The nanobody covers a patch of a bacterial helix-turn-helix transcriptional regulator where a helix ends and runs into a loop, with a strand and the start of another helix alongside. All structures and outcomes here are model predictions, not experimental results.

Target: MAAPDPRSFLPLKPVDLEMLLALAEQDLHGYGLVQAISEHTDGLLVLDPGNLYRVVKRLLAEALIAEADRETADAAERRKYYRITPLGGRVLAKELDRLRLLVNATSTRQTIKRWTS

Starting nanobody: EVQLVESGGGLVRAGGSLRLSCAASLRSESVFIKAMGWFRQDPGKEREFVAAIRMFSGRTSYPDSVKGRFTISKDNARNAVYLQMNNLKPEDTAVYYCAVSTGGGFEASSVDYWGQGTQVTVSS

Predicted starting complex, target first:
């Protein structure tokens, strides 16, 4: 069985990119994801529960993330943790390389110079 | 499974330096290492956190007791970390254990794999 080509998932939605970045750093539950993404984007992206659920379901269906087998942090409460999968990691790496090429292009750097003081 | 190989320990005079190395060997592509670092242990005491580095971001963490003297760094291609220990003091004498977390938490209970330990001895 051939593995999916990571490039077939590109470009990522901004929120999907941020989810994969957060989970590349650490396995997280839903509240932890909201916090990590908000902090990383300096408050530009704050997911409500419904949006979080939709993103998680999409990334699970694409096998870019998986449920992690972890004990709850609180014995009285069970929490579902998520982790980035090997495919998710490869997709993340390809997306970051695509963005690196975009940012480093001569025309991009000239545009930044022109429009920023 | 993850196997850890530590090196670099030894005997050094107070004020001296040592550099510890730890390389992780992975038997499976499905195992990700999200954090690596070091703990140390005196006989009869609990393991004490010394340093950690996030393998993705490179973010580092240190307790106050070593901050400014110890520096952790990584080589992702080799799944390796290094601990540069400068201005060593007799109280730094301990067995140093490499530690790996596949989930990214770095409290002792969150460590998934431990090295066998390397002795660091700092003489007056």

Numbering is sequential along each chain, not by an antibody scheme. Each variant is built on, and compared with, the best design so far, called the template.

The first variant is E29L/F56W/G105D. Binder Glu29 grazes target Pro86, Phe56 in CDR2 rests against target Leu21, Ala24, Glu25 and Leu92, and Gly105 in CDR3 brushes target Gln26. The takeaway is that predicted binding deteriorates sharply. No reliable pose emerges. Tryptophan may be too large, or aspartate unwelcome near target Asp27, but the edits cannot be separated.

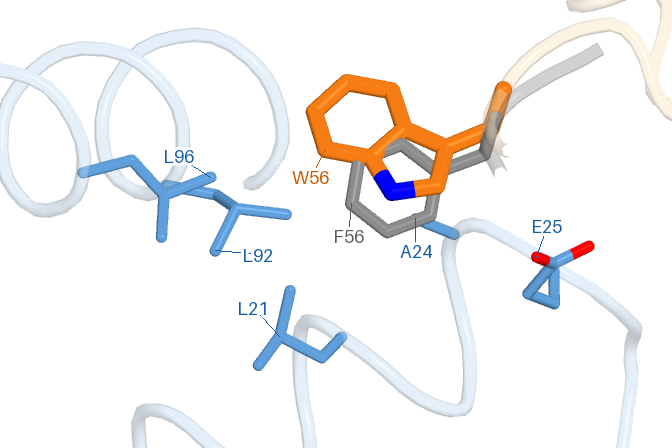
F56W beside target Leu21, Ala24, Glu25 and Leu92, with the old side chain gray, the new one orange and target residues blue. Only one of the repeated predictions is pictured each time, with dashes for its possible hydrogen bonds; the discussion ignores those that don't recur across predictions.

G105Y replaces that same glycine at the edge of target Gln26. It is expected to improve binding, and it becomes the template. Tyr105 lies against target Gln26, Asp27, Arg70 and Tyr81, hydrogen bonding to Gln26 and the Asp27 backbone. Binder Glu107 also gains a salt bridge with target Arg70. The ring probably fills space that glycine leaves empty.

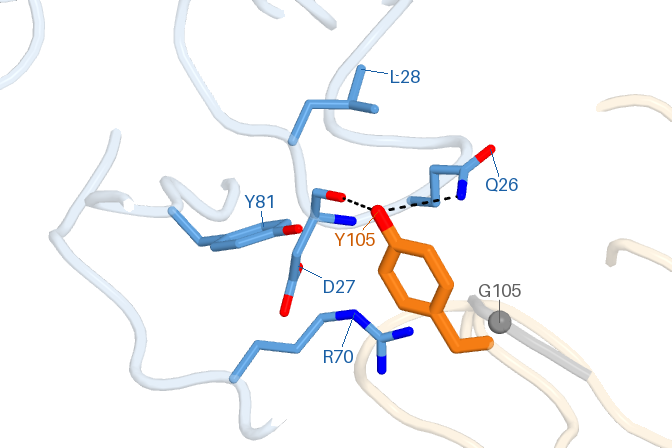
G105Y with target Gln26, Asp27, Arg70 and Tyr81.

E29D shortens the CDR1 acid that grazes target Pro86. It appears to have no real effect on predicted binding, and the template stays. Asp29 lightly touches target Pro86 and Arg90, while binder Ser57 loses its backbone hydrogen bond to target Glu25. Position 29 seems too peripheral for side-chain length to matter.

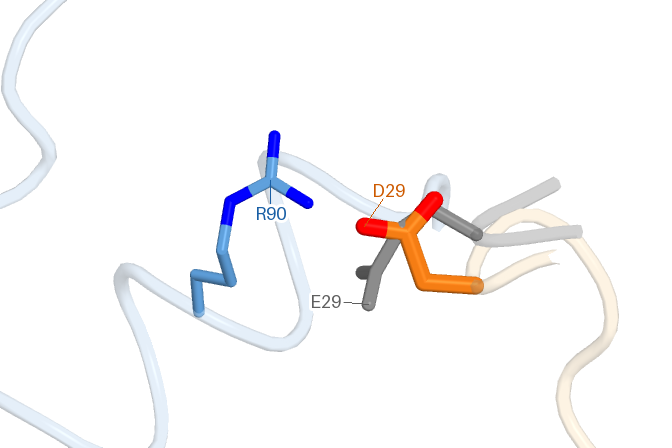
E29D near target Arg90.

In S57F/G104S/Y105K, the outgoing Ser57 hydrogen bonds to target Glu25 through both backbone and side chain, Gly104 skims Glu25 and Gln26, and Tyr105 spans the target loop and Arg70. Against the template, the prediction is far worse. The complex cannot be placed with confidence. Losing the serine hydroxyl and the tyrosine ring could each contribute.

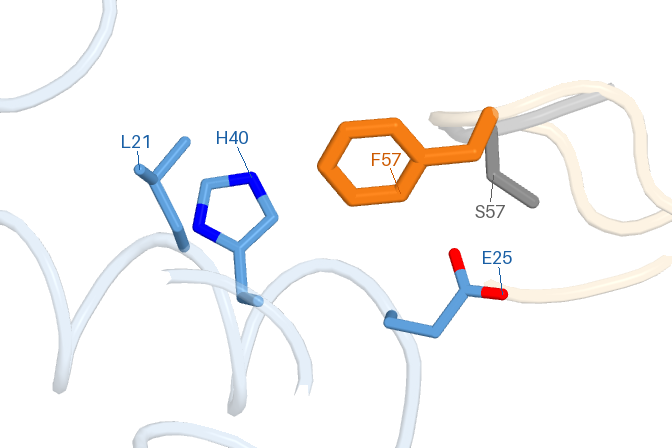
S57F, laid onto the earlier design's pose, with target Leu21, Glu25 and His40.

S57N changes only the serine bonded to target Glu25. Should it be made, recognition of the target is predicted to deteriorate greatly. Asn57 still contacts Glu25 but makes neither hydrogen bond. Binder Tyr105 and Ser110 also lose their bonds to target Gln26 and Arg70, respectively. Polarity alone seems insufficient here, as the short hydroxyl probably meets the carboxylate at a distance the longer amide cannot match.

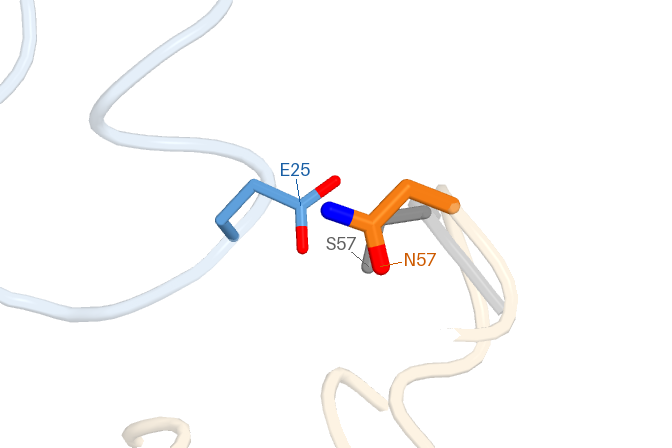
S57N next to target Glu25.

F56L replaces a ring that, in this template, contacts target Leu21, Ala24, Leu92 and Leu96. The change seems to do little to predicted binding and is not adopted here. Leu56 reaches only target Ala24 and Glu25, and the hydrogen bond from binder Tyr105 to target Gln26 disappears. Apparently neither that bond nor the ring's deeper reach is essential.

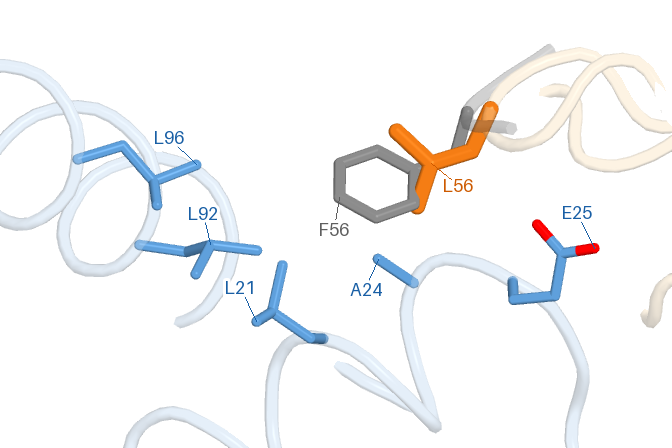
F56L with target Leu21, Ala24, Glu25, Leu92 and Leu96.

Y105V swaps out the ring lying across target Gln26, Asp27, Arg70 and Tyr81. The takeaway here is weaker predicted binding. Val105 only brushes Gln26, and binder Glu107 and Ser110 both let go of target Arg70. Valine is probably too short to span this surface and steady the rest of CDR3.

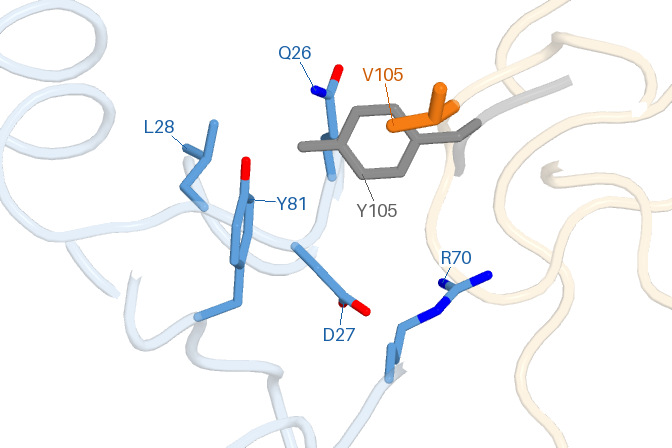
Y105V with target Gln26, Asp27, Arg70 and Tyr81.

F32W/S57N/G103Y alters the phenylalanine against target Ile84, the serine bonded to target Glu25, and a glycine that pairs backbone to backbone with target Asp27. It is expected to weaken binding severely. No dependable pose is found. S57N is already very costly alone, so the two larger rings cannot be judged.

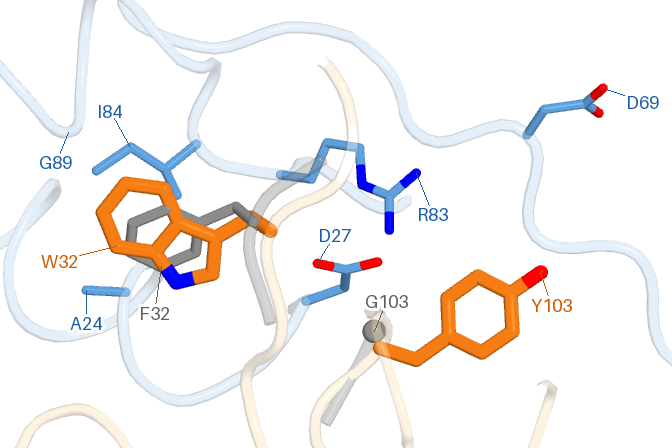
G103Y and F32W with target Ala24, Asp27, Arg83 and Ile84.

K34F replaces a CDR1 lysine that hydrogen bonds to the backbone of target Leu23, lies along Ala24 and Gln26, and forms a salt bridge with Asp27, though it also sits near the like charge of Arg83. It appears to impair predicted binding drastically, leaving no credible pose. Lysine can offer positive charge to both an acid and a backbone carbonyl at the helix end. A phenyl ring can do neither, which likely explains the loss.

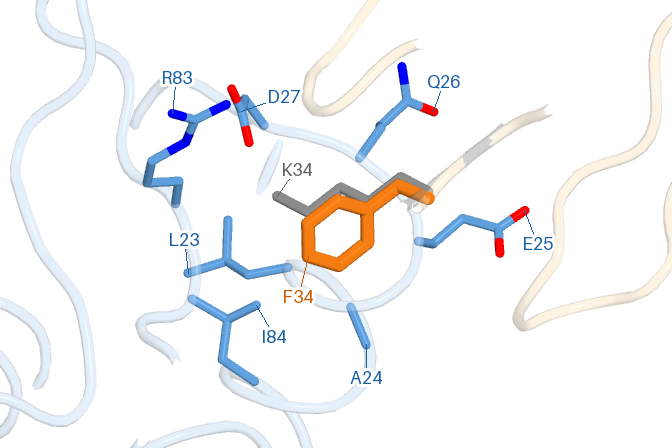
K34F, laid onto the earlier design's pose, with target Leu23, Ala24, Gln26, Asp27 and Arg83.

F32L trims the CDR1 side chain resting on target Ile84. Against the template, the prediction is about equivalent, so Phe32 stays. Leu32 keeps the Ile84 contact, suggesting that this spot needs a hydrophobic group but not necessarily an aromatic one.

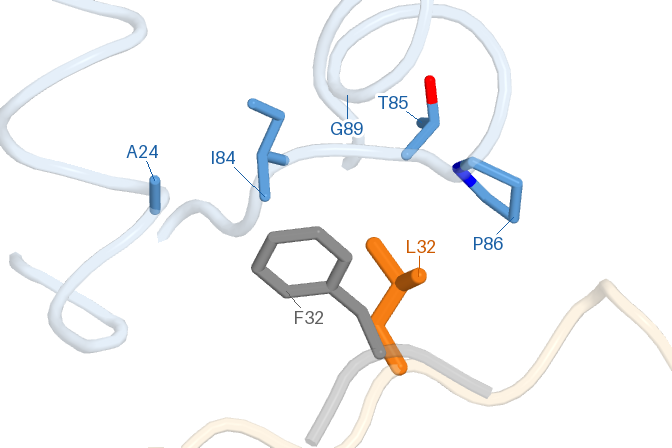
F32L with target Ala24, Ile84, Pro86 and Gly89.

Y105T puts a small polar residue where tyrosine covers target Gln26, Asp27, Arg70 and Tyr81. With this edit, predicted recognition of the target deteriorates. Like valine, threonine only skims Gln26, and the links from binder Glu107 and Ser110 to target Arg70 vanish. Binder Arg54 also loses its bond to the backbone of target Glu25. A hydroxyl apparently cannot make up for the ring's reach.

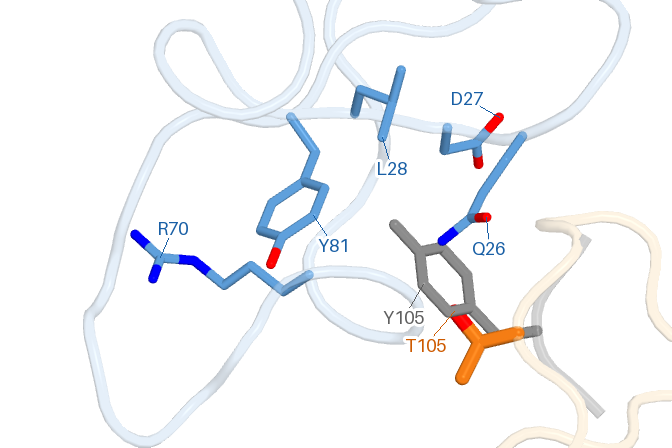
Y105T with target Gln26, Asp27, Arg70 and Tyr81.

E29D/F56L/G103S/V111I combines edits at Glu29 near target Pro86, Phe56 on the hydrophobic patch around target Leu21, Gly103 at the target Asp27 backbone, and Val111, which has no steady target contact. The change seems to help predicted binding, and all four edits enter the template. Asp29 and Leu56 behave as they do singly, Ser103 keeps the backbone bond, and Ile111 makes no lasting contact. Binder Tyr105 loses its bond to target Gln26, and Glu107 its salt bridge to target Arg70. The contacts do not explain the gain. Since E29D and F56L are neutral alone, it may come from the CDR3 edits or from the combination.

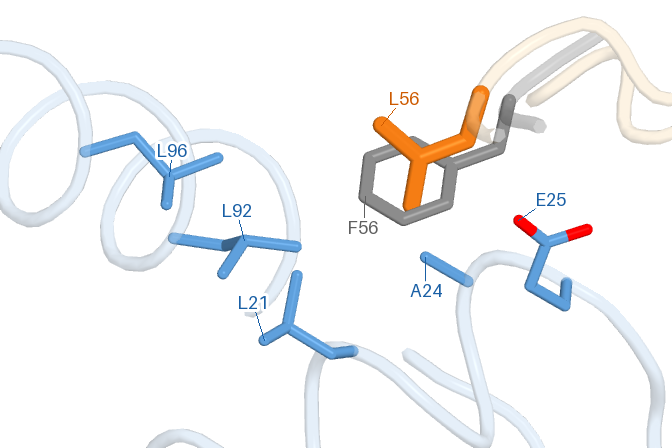
F56L in this variant, with target Leu21, Ala24, Glu25 and Leu92.

In S30D/R54K/R59K, the outgoing Ser30 grazes target Pro86, Arg54 lies against target Glu25 and bonds to its backbone, and Arg59 has no steady partner. The takeaway is that predicted binding improves, and this becomes the template. Asp30 stays marginal, Lys54 keeps contact with Glu25 but bonds to target Gln26 instead, and Lys59 just reaches Glu25. Binder Leu56 gains contact with target Leu21. The slimmer lysines may let CDR2 settle better while keeping positive charge near the acid, though no single edit can be credited.

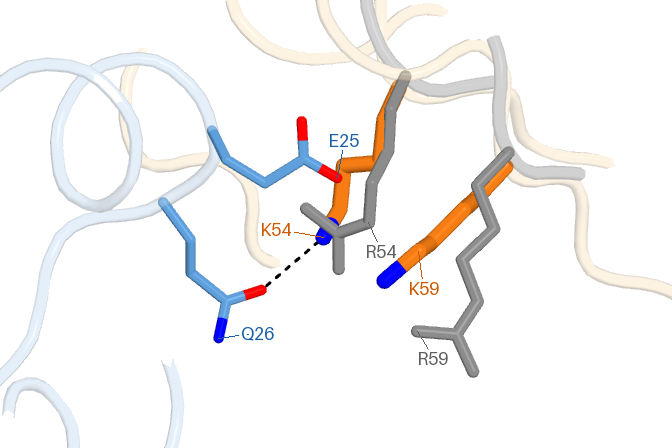
R54K and R59K with target Glu25 and Gln26.

D29G/K34T/L56I/S110I changes Asp29 near target Pro86 and Arg90, Lys34 at target Leu23 and Asp27, Leu56 against target Leu21 and Ala24, and Ser110, which bonds to target Arg70. It is expected to weaken binding greatly. Gly29 and Ile110 have no steady contacts, Ile56 keeps only Ala24, and Thr34 touches only target Glu25. Losing the lysine's salt bridge and hydrogen bond is a plausible cause, in line with K34F, but the other losses may add to it.

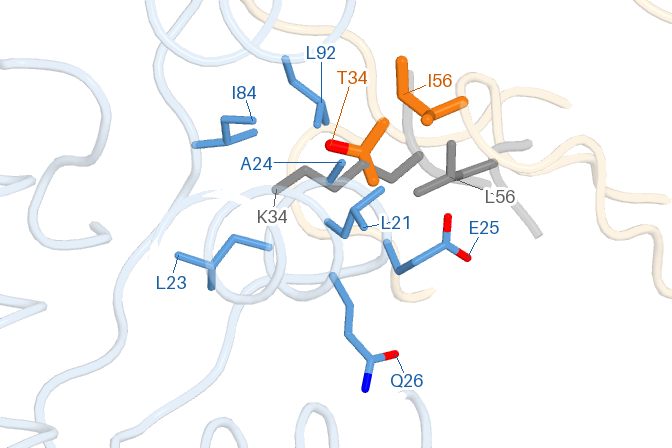
K34T and L56I with target Leu21, Leu23, Ala24, Glu25 and Gln26.

D29N/K34R/K59D revisits Asp29 at the rim and Lys34 at target Leu23 and Asp27, along with Lys59 at the fringe of target Glu25. It appears to impair predicted binding severely. Arg34 keeps the salt bridge and bonds to the backbones of target Leu23 and Ala24, Asn29 drifts out of contact, and Asp59 puts negative charge near Glu25. Binder Leu56 loses target Leu21, and binder Thr102 loses its backbone bond to target Arg83. Charge repulsion or arginine's bulk could be responsible, and this variant cannot tell them apart.

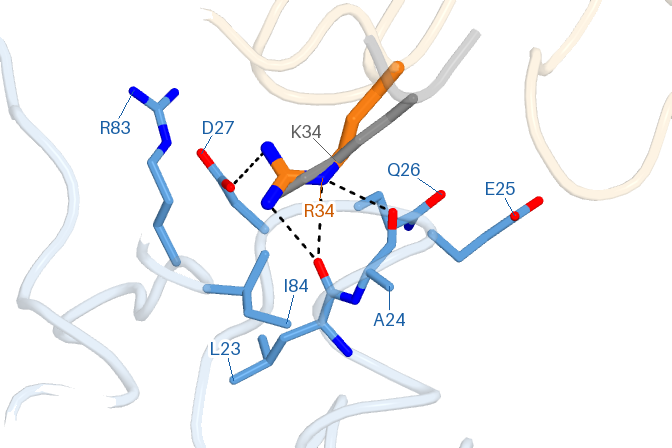
K34R with target Leu23, Ala24, Asp27 and Arg83.

The best design overall carries E29D/S30D/R54K/F56L/R59K/G103S/G105Y/V111I. It is predicted to bind far better than the start, with a confidently modelled interface.

Final nanobody: EVQLVESGGGLVRAGGSLRLSCAASLRSDDVFIKAMGWFRQDPGKEREFVAAIKMLSGKTSYPDSVKGRFTISKDNARNAVYLQMNNLKPEDTAVYYCAVSTSGYFEASSIDYWGQGTQVTVSS

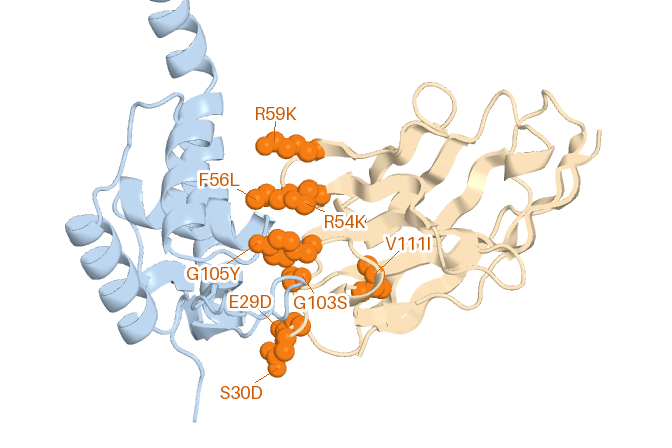
The whole final complex, with the target pale blue, the binder pale orange and side chains that differ from the start as orange spheres.

The predictions favor a binder that meets the target's Glu25, Gln26 and Asp27 with well-placed hydrogen bond donors and positive charge. Binder Lys34 serves target Asp27 and the Leu23 backbone, and Ser57 offers a short hydroxyl to Glu25. Lysines at 54 and 59 suit the same area, although they are only tested together with S30D. In CDR3, Tyr105 covers the target loop and Arg70, apparently helping Glu107 and Ser110 engage that arginine, while Thr102 and Ser103 make backbone bonds to target Arg83 and Asp27.

On the flanks, phenylalanine or leucine serves at binder position 32 against target Ile84, and at 56 against target Ala24. Position 29 accepts either acid. The predictions argue against short side chains at 105, asparagine at 57 and phenylalanine at 34. Other replacements of Lys34, and an acid at 59 near target Glu25, also look unfavorable, but that evidence comes only from combined edits.